The target is a bacterial DUF5758 domain-containing protein.

Target sequence: MQCPEEGSFIAYKKAKGLVVKLLIPDDAKRSSATSRKCRCDKAKVLEIMQPDKTTSNQTSVPSNYDPDFVYEVGKTVMVSDFEEDRFVECAAGIHFFITFDEAKKY

Starting nanobody, numbered sequentially rather than by an antibody scheme: QVQLVESGGGLVQSGDSLRLSCTASGRVGRLIYGGWYRQAPGKRRELVADIDGRGNTDYADSVKGRFTISRDNTKDTVYLQMNSLKPEDTAVYYCNAVFAGDTDLYWGKGTQVTVSS

A model of the two together, with the target as the first chain:
Amino acid sequence: MQCPEEGSFIAYKKAKGLVVKLLIPDDAKRSSATSRKCRCDKAKVLEIMQPDKTTSNQTSVPSNYDPDFVYEVGKTVMVSDFEEDRFVECAAGIHFFITFDEAKKY
Amino acid sequence: QVQLVESGGGLVQSGDSLRLSCTASGRVGRLIYGGWYRQAPGKRRELVADIDGRGNTDYADSVKGRFTISRDNTKDTVYLQMNSLKPEDTAVYYCNAVFAGDTDLYWGKGTQVTVSS
Repeated sequence: MQCPEEGSFIAYKKAKGLVVKLLIPDDAKRSSATSRKCRCDKAKVLEIMQPDKTTSNQTSVPSNYDPDFVYEVGKTVMVSDFEEDRFVECAAGIHFFITFDEAKKY
Repeated sequence: QVQLVESGGGLVQSGDSLRLSCTASGRVGRLIYGGWYRQAPGKRRELVADIDGRGNTDYADSVKGRFTISRDNTKDTVYLQMNSLKPEDTAVYYCNAVFAGDTDLYWGKGTQVTVSS
């Protein structure tokens, strides 16, 4: 399922064995890849979850691929180099899945 | 300054229903996320239900079919209808929300729900 083209929605991303619950706000740029992984230019961190869907004790977790990119509960993460062309592979952006189970399994 | 105020908690018997309300005070934009969480003594806070700006809902497995989250944007309010309550639902219930044009995540102070057998 591709991500919604308009409006805010909840999304999920795996980081360090945990699942980050994100809110993609109304004004976020977003793009669906040709796979089920989507990306956006900004997202608000709602919660950091354990794989069993309970809340983690951690209030922050670094990205798997960039240790300087940290998800903190209650904060917005942003990228300035978002690639709008959906057909560019490995494009810049915050990558996510629409469902918890997809993010958990990644 | 935005504040979320929960109401509707109380003491009820097993099998009863309650409706929780979470209302924003102050000037806010359209609700783009609303959630209800609960915390029982000695347990971690857990998600009960949430609703996004598109109206999509999610529920904890333990409450599916019994609880319903809804919203009324004209009143800046998120509701949790809790049917067929069980003693295991006893907890302090907290709401949180995000509004369009405001990047903050707001939390209420909580309302106690106690279900006796």

All structures and changes in binding described here are computed predictions, not measurements.

What does R54F + T103L + L105R do to the starting nanobody? Its CDR2 residue Arg54 rests on target Pro4 and Ser8 and hydrogen-bonds to the Glu6 backbone. In CDR3, the Thr103 backbone bonds to target Lys44, and Leu105 lies against target Leu46 and Gly74.

The mutant is predicted to destabilize the complex. It yields no reliable pose, so there are no new contacts to inspect, though phenylalanine cannot make arginine's side-chain hydrogen bond.

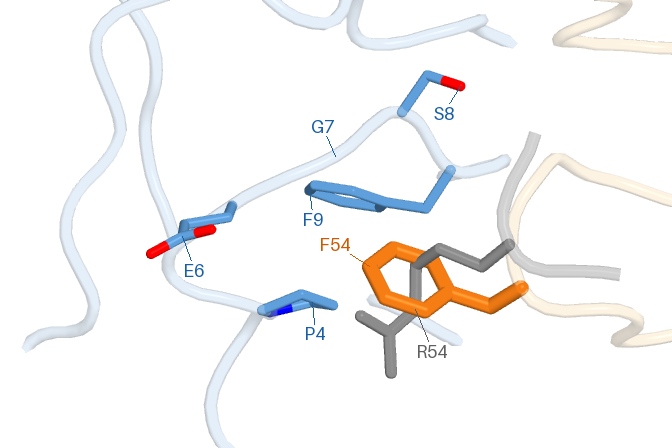
R54F near target Pro4, Glu6 and Ser8, with the old side chain gray, the new one orange and target residues blue. Each close-up shows one of several predicted models, with close polar atoms joined by dashes; the description keeps to bonds found in a majority of the models.

What about T103L + L105R alone, replacing the same CDR3 residues beside target Lys44 and Leu46?

Predicted binding is essentially unchanged, and the starting design remains the incumbent, the best so far. Leu103 adds packing against target Pro25 and Thr76, and Arg105 bonds to the target's Leu46 backbone, but framework Arg45 loses its bond to target Thr55. Gains and losses may cancel. The comparison implicates R54F in the previous setback.

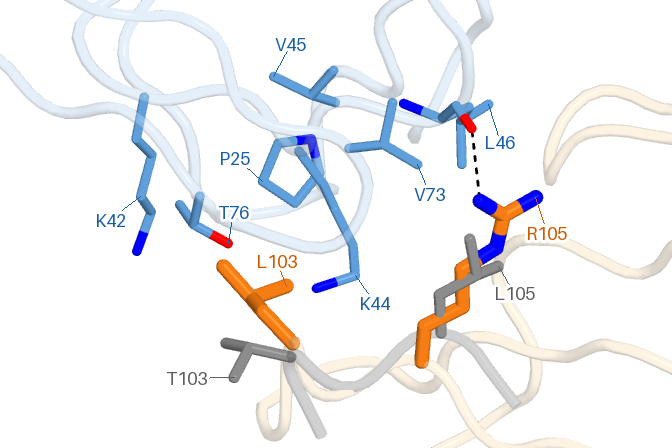
T103L + L105R with target Pro25, Lys44, Leu46 and Thr76.

How does T57I + T103L + L105R fare, given that Thr57 in CDR2 has no lasting contact with the target?

It far outperforms the start in silico and becomes the incumbent. The nanobody shifts: Arg105 forms a salt bridge with target Glu47, despite approaching the like-charged Lys21, and framework Tyr37 engages both of those residues. The bridge from binder Arg30 to target Asp26 disappears. Only T57I separates this mutant from the previous one, yet Ile57 makes no steady contact either, so its effect is presumably indirect.

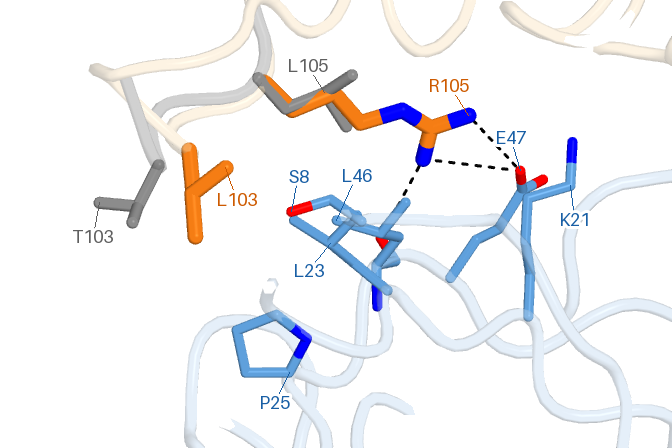
T103L + L105R near target Lys21, Leu23 and Glu47, with the old binder overlaid on the new pose.

What follows from I32V + Y59E + D104R? In the incumbent, CDR1's Ile32 touches target Ser8 and Ile10, the backbone of CDR2's Tyr59 bonds to target Lys53, and CDR3's Asp104 pairs with target Lys44.

A weaker binder is expected. Glu59 keeps the backbone bond, but the shorter Val32 loses target Ile10 and Arg104 only grazes Lys44. Lost packing and a charge reversal facing lysine are both plausible causes.

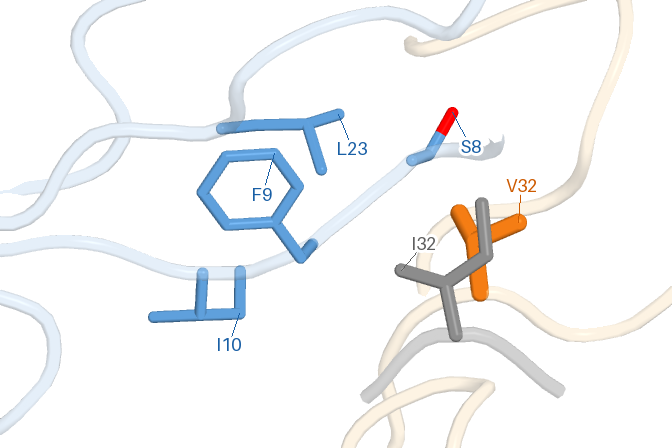
I32V beside target Ser8 and Ile10.

Where does I32L + R105T lead, when Ile32 contacts target Ser8 and Ile10, and Arg105 holds target Leu46 and Glu47?

This pair underperforms the incumbent in silico. The pose moves, with Leu32 against target Ser8 and Pro25 and Thr105 bonding to target Lys44. Binder Tyr33 and Tyr37 both lose their hydrogen bonds to target Lys21, which may account for the decline.

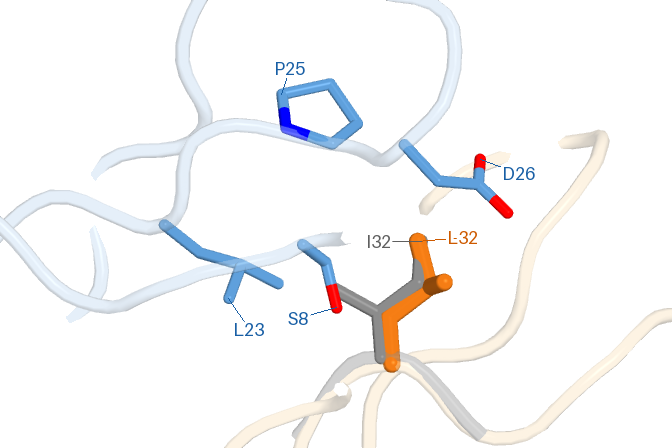
I32L near target Ser8, Leu23 and Pro25, with the old binder overlaid on the new pose.

What happens with R54Y + Y59N + R105K? Arg54 currently leans on target Pro4, Tyr59 bonds through its backbone to target Lys53, and Arg105 bridges to target Glu47.

The swaps are predicted to destabilize the complex severely. No dependable arrangement emerges, leaving the responsible swap unidentified.

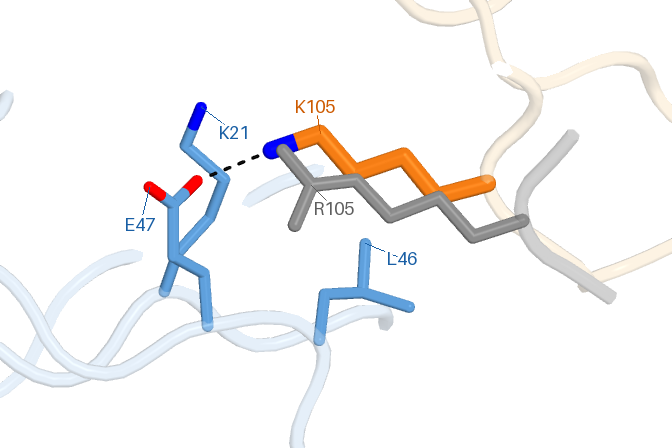
R105K with target Lys21, Leu46 and Glu47.

And Y59Q + R105K, which alters those same partners of target Lys53 and Glu47?

The mutant draws level with the incumbent in silico and does not replace it. Gln59 preserves the backbone bond, which needs no particular side chain, and Lys105 preserves the salt bridge. Lysine alone therefore seems unlikely to explain the previous result.

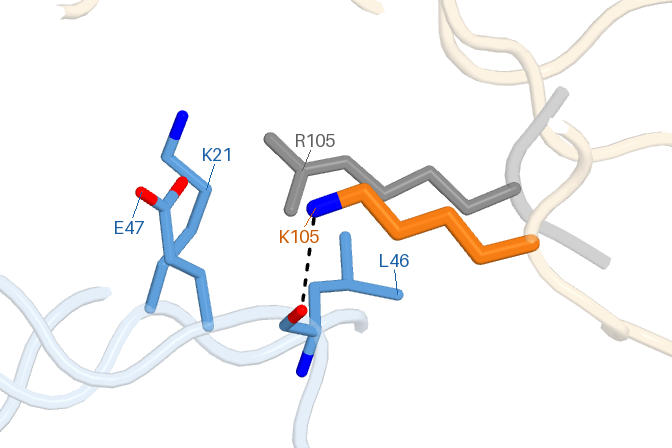
R105K beside target Glu47, Leu46 and Lys21.

How does the interface respond to I32Y + D58Y + V98Q? Ile32 sits against target Ser8 and Ile10, CDR2's Asp58 pairs with target Lys53, and CDR3's Val98 touches target Leu23.

Expect a much weaker binder, with no convincing pose. The swaps add bulk at a packed position, remove a salt bridge and put a polar amide against leucine, any of which could be costly.

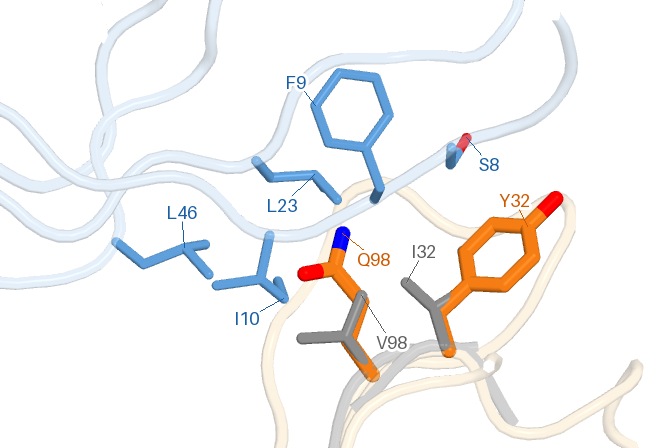
I32Y + V98Q overlaid on the earlier pose, near target Ser8, Ile10 and Leu23.

What is the effect of D50V + R54E + D58W, all in CDR2? Asp50 and Asp58 form salt bridges with target Lys21 and Lys53 respectively, while Arg54 contacts target Pro4.

The mutant falls far behind in silico and cannot be placed with confidence. Taking acidic partners from two lysines at once may be responsible, although the charge reversal at 54 could also contribute.

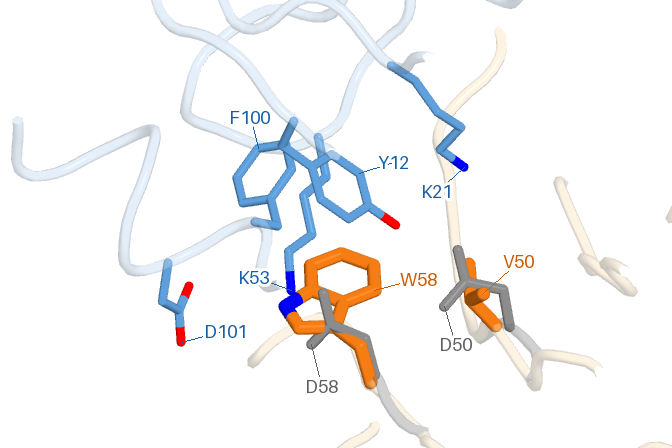
D50V + D58W overlaid on the earlier pose, near target Lys21 and Lys53.

What comes of Y33F + D52L? CDR1's Tyr33 lies against target Ile10 and Lys21 and hydrogen-bonds to that lysine, whereas CDR2's Asp52 has no regular partner.

The pair is predicted to destabilize the complex. Phe33 retains the packing but lacks the hydroxyl for the bond. Leu52 reaches target Ile10, while Arg105 loses packing against target Leu46 and Glu47. The missing hydroxyl is a reasonable suspect, though it is not tested alone.

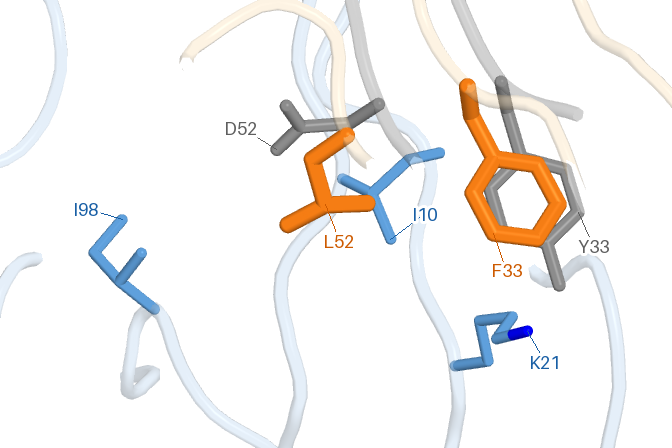
Y33F + D52L with target Ile10, Lys21 and Ile98.

How does G29S + R54F compare with the incumbent, in which CDR1's Gly29 makes no steady contact and Arg54 touches only target Pro4?

It is expected to be a stronger binder and takes over as incumbent. Ser29 stays clear of the target, but Phe54 settles among target Met1, Pro4, Phe9 and Ile98, and the binder's Gly101 backbone gains a bond to target Ser8. Covering that hydrophobic patch probably helps, though Ser29 may share the credit. R54F appeared harmful in the starting design, so its value may depend on the pose.

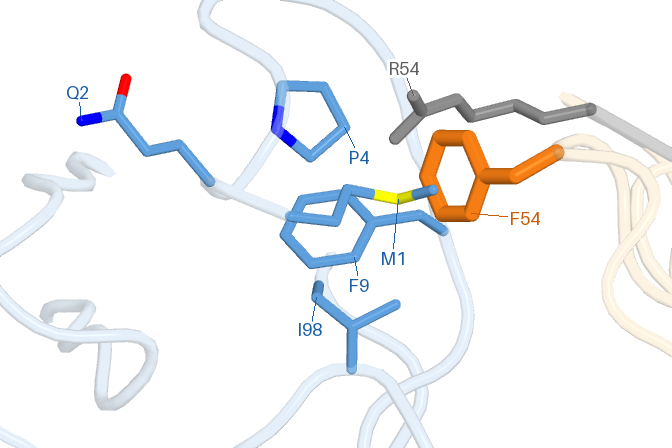
R54F among target Met1, Pro4, Phe9 and Ile98.

What does F54W + G101R do, with Phe54 on that patch and the backbone of CDR3's Gly101 bonded to target Ser8?

The mutant underperforms in silico. Trp54 keeps only target Pro4, Arg101 finds no stable partner, and Leu103 loses its backbone bond to target Lys44. The larger ring may fit poorly, and the loop may need glycine's flexibility.

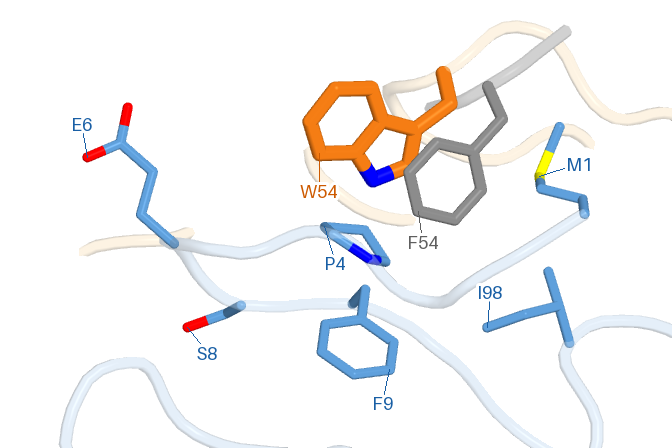
F54W near target Met1, Pro4, Phe9 and Ile98.

What about S29F + F54G, where Ser29 has no partner and Phe54 covers target Met1, Pro4, Phe9 and Ile98?

Predicted binding is far weaker, and no trustworthy pose remains. Glycine has no side chain to cover the patch, which is a likely cause, although Phe29 could also disturb CDR1.

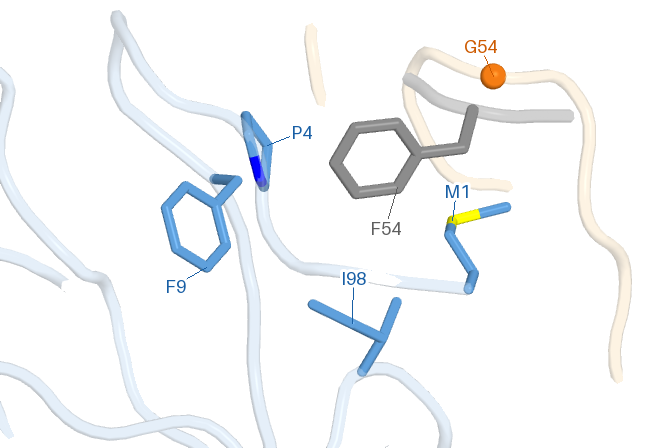
F54G overlaid on the earlier pose, near target Pro4, Phe9 and Ile98.

How does V28S + R105T perform? Val28 in CDR1 makes no persistent contact, while Arg105 engages target Leu46 and Glu47 close to Lys21.

These swaps are predicted to destabilize the complex greatly, leaving the binding mode uncertain. Threonine at 105 has now accompanied two declines, but always with another swap, and Val28 might support the shape of its loop.

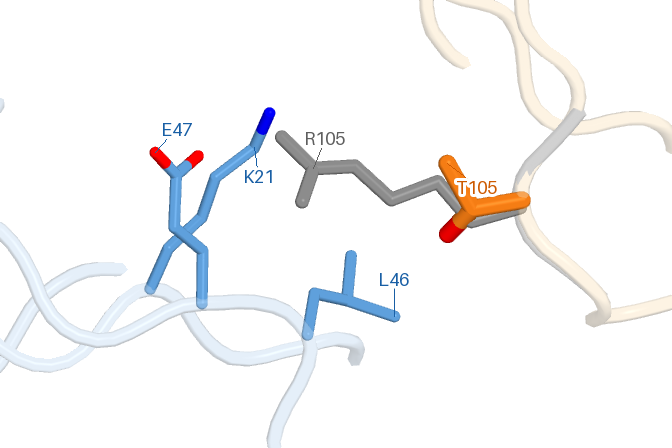
R105T with target Lys21, Leu46 and Glu47.

What results from L103T + R105D? Leu103 rests on target Leu23 and Pro25 and bonds through its backbone to Lys44. Arg105 bridges to target Glu47, with Lys21 nearby.

This mutant outperforms the incumbent in silico and replaces it. Thr103 only brushes the target, Asp105 lies against target Leu46, and binder Asn96 gains a hydrogen bond to target Lys21. The salt bridges from positions 50 and 105 vanish, as does Tyr59's backbone bond. Less repulsion near Lys21 may help, but threonine also removed the positive charge, so the contacts do not fully explain the gain.

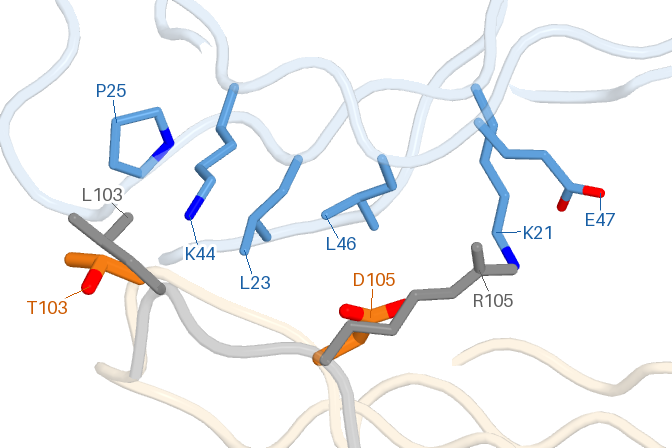
L103T + R105D near target Lys21, Leu23, Leu46 and Glu47.

Where does I32M + F54N + Y59H stand? Ile32 now touches target Ser8, Phe54 contacts target Pro4, Phe9 and Ile98, and Tyr59 scarcely reaches target Lys53.

It is expected to be a weaker binder. Met32 and His59 behave much like their predecessors, but Asn54 merely skims target Gln2 and Pro4, and Arg45 loses a bond to target Thr55. New bonds from binder Tyr33 and Asp58 apparently cannot compensate for uncovering the hydrophobic patch.

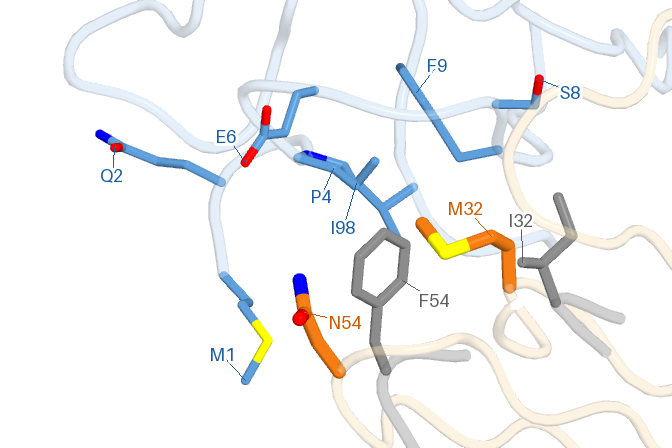
I32M + F54N near target Pro4, Ser8, Phe9 and Ile98.

What does N96I + G101V + T103A bring to CDR3? Asn96 hydrogen-bonds to target Lys21, the Gly101 backbone bonds to target Ser8, and Thr103 lightly touches target Leu23 and Lys44.

The mutant underperforms by a wide margin in silico. Ile96 cannot keep the lysine bond, and Val101 loses contact, although binder Ala100 picks up a backbone bond to Ser8. Ala103 changes little, so the likelier causes are a lost polar partner for Lys21 and a less flexible loop.

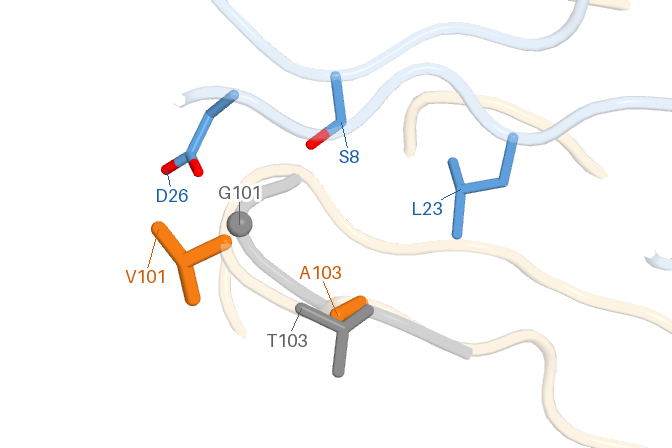
G101V + T103A near target Ser8, Leu23 and Asp26.

The best design overall carries G29S + R54F + T57I + L105D, with position 103 back to threonine. It has a confidently modelled interface and is expected to bind far more strongly than the start.

Final sequence: QVQLVESGGGLVQSGDSLRLSCTASGRVSRLIYGGWYRQAPGKRRELVADIDGFGNIDYADSVKGRFTISRDNTKDTVYLQMNSLKPEDTAVYYCNAVFAGDTDDYWGKGTQVTVSS

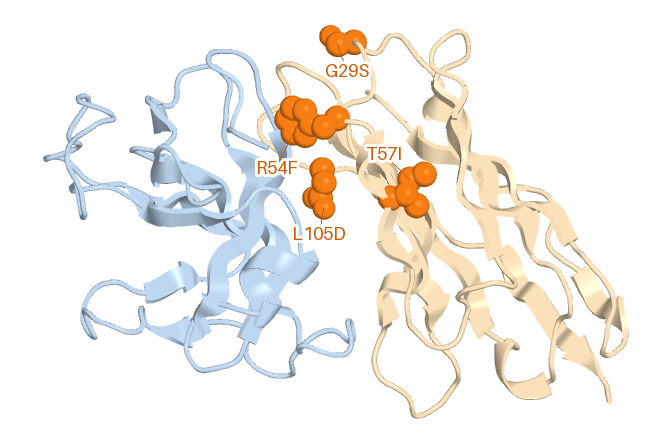
The final complex, with the target pale blue, the binder pale orange and side chains that differ from the start as orange spheres.

For this target, the predictions favor phenylalanine at binder position 54, covering target Pro4, Phe9 and Ile98, together with the indirectly acting Ile57. Around target Lys21 they favor hydrogen-bonding side chains: binder Tyr33, Tyr37 and Asn96. Binder Asp58 and Asp104 supply acidic partners for target Lys53 and Lys44. Compact hydrophobic residues suit positions 32 and 98, with Val98 against target Ile10 and Leu23, while Gly101 offers its backbone to target Ser8. The nanobody's framework also carries the interface, with Arg44 through Leu47 lying along target Lys53 to Asn57 and Arg45 pairing with target Glu47. Position 105 needs no positive charge, and does best as aspartate alongside Thr103.

The predictions argue against glycine, asparagine or tryptophan in place of Phe54, side chains at 101, threonine at 105, removing the acids at 58 and 104, and trading the hydrogen bonds at 33 and 96 for hydrophobic contact. These warnings come from combined swaps, so each is an inference.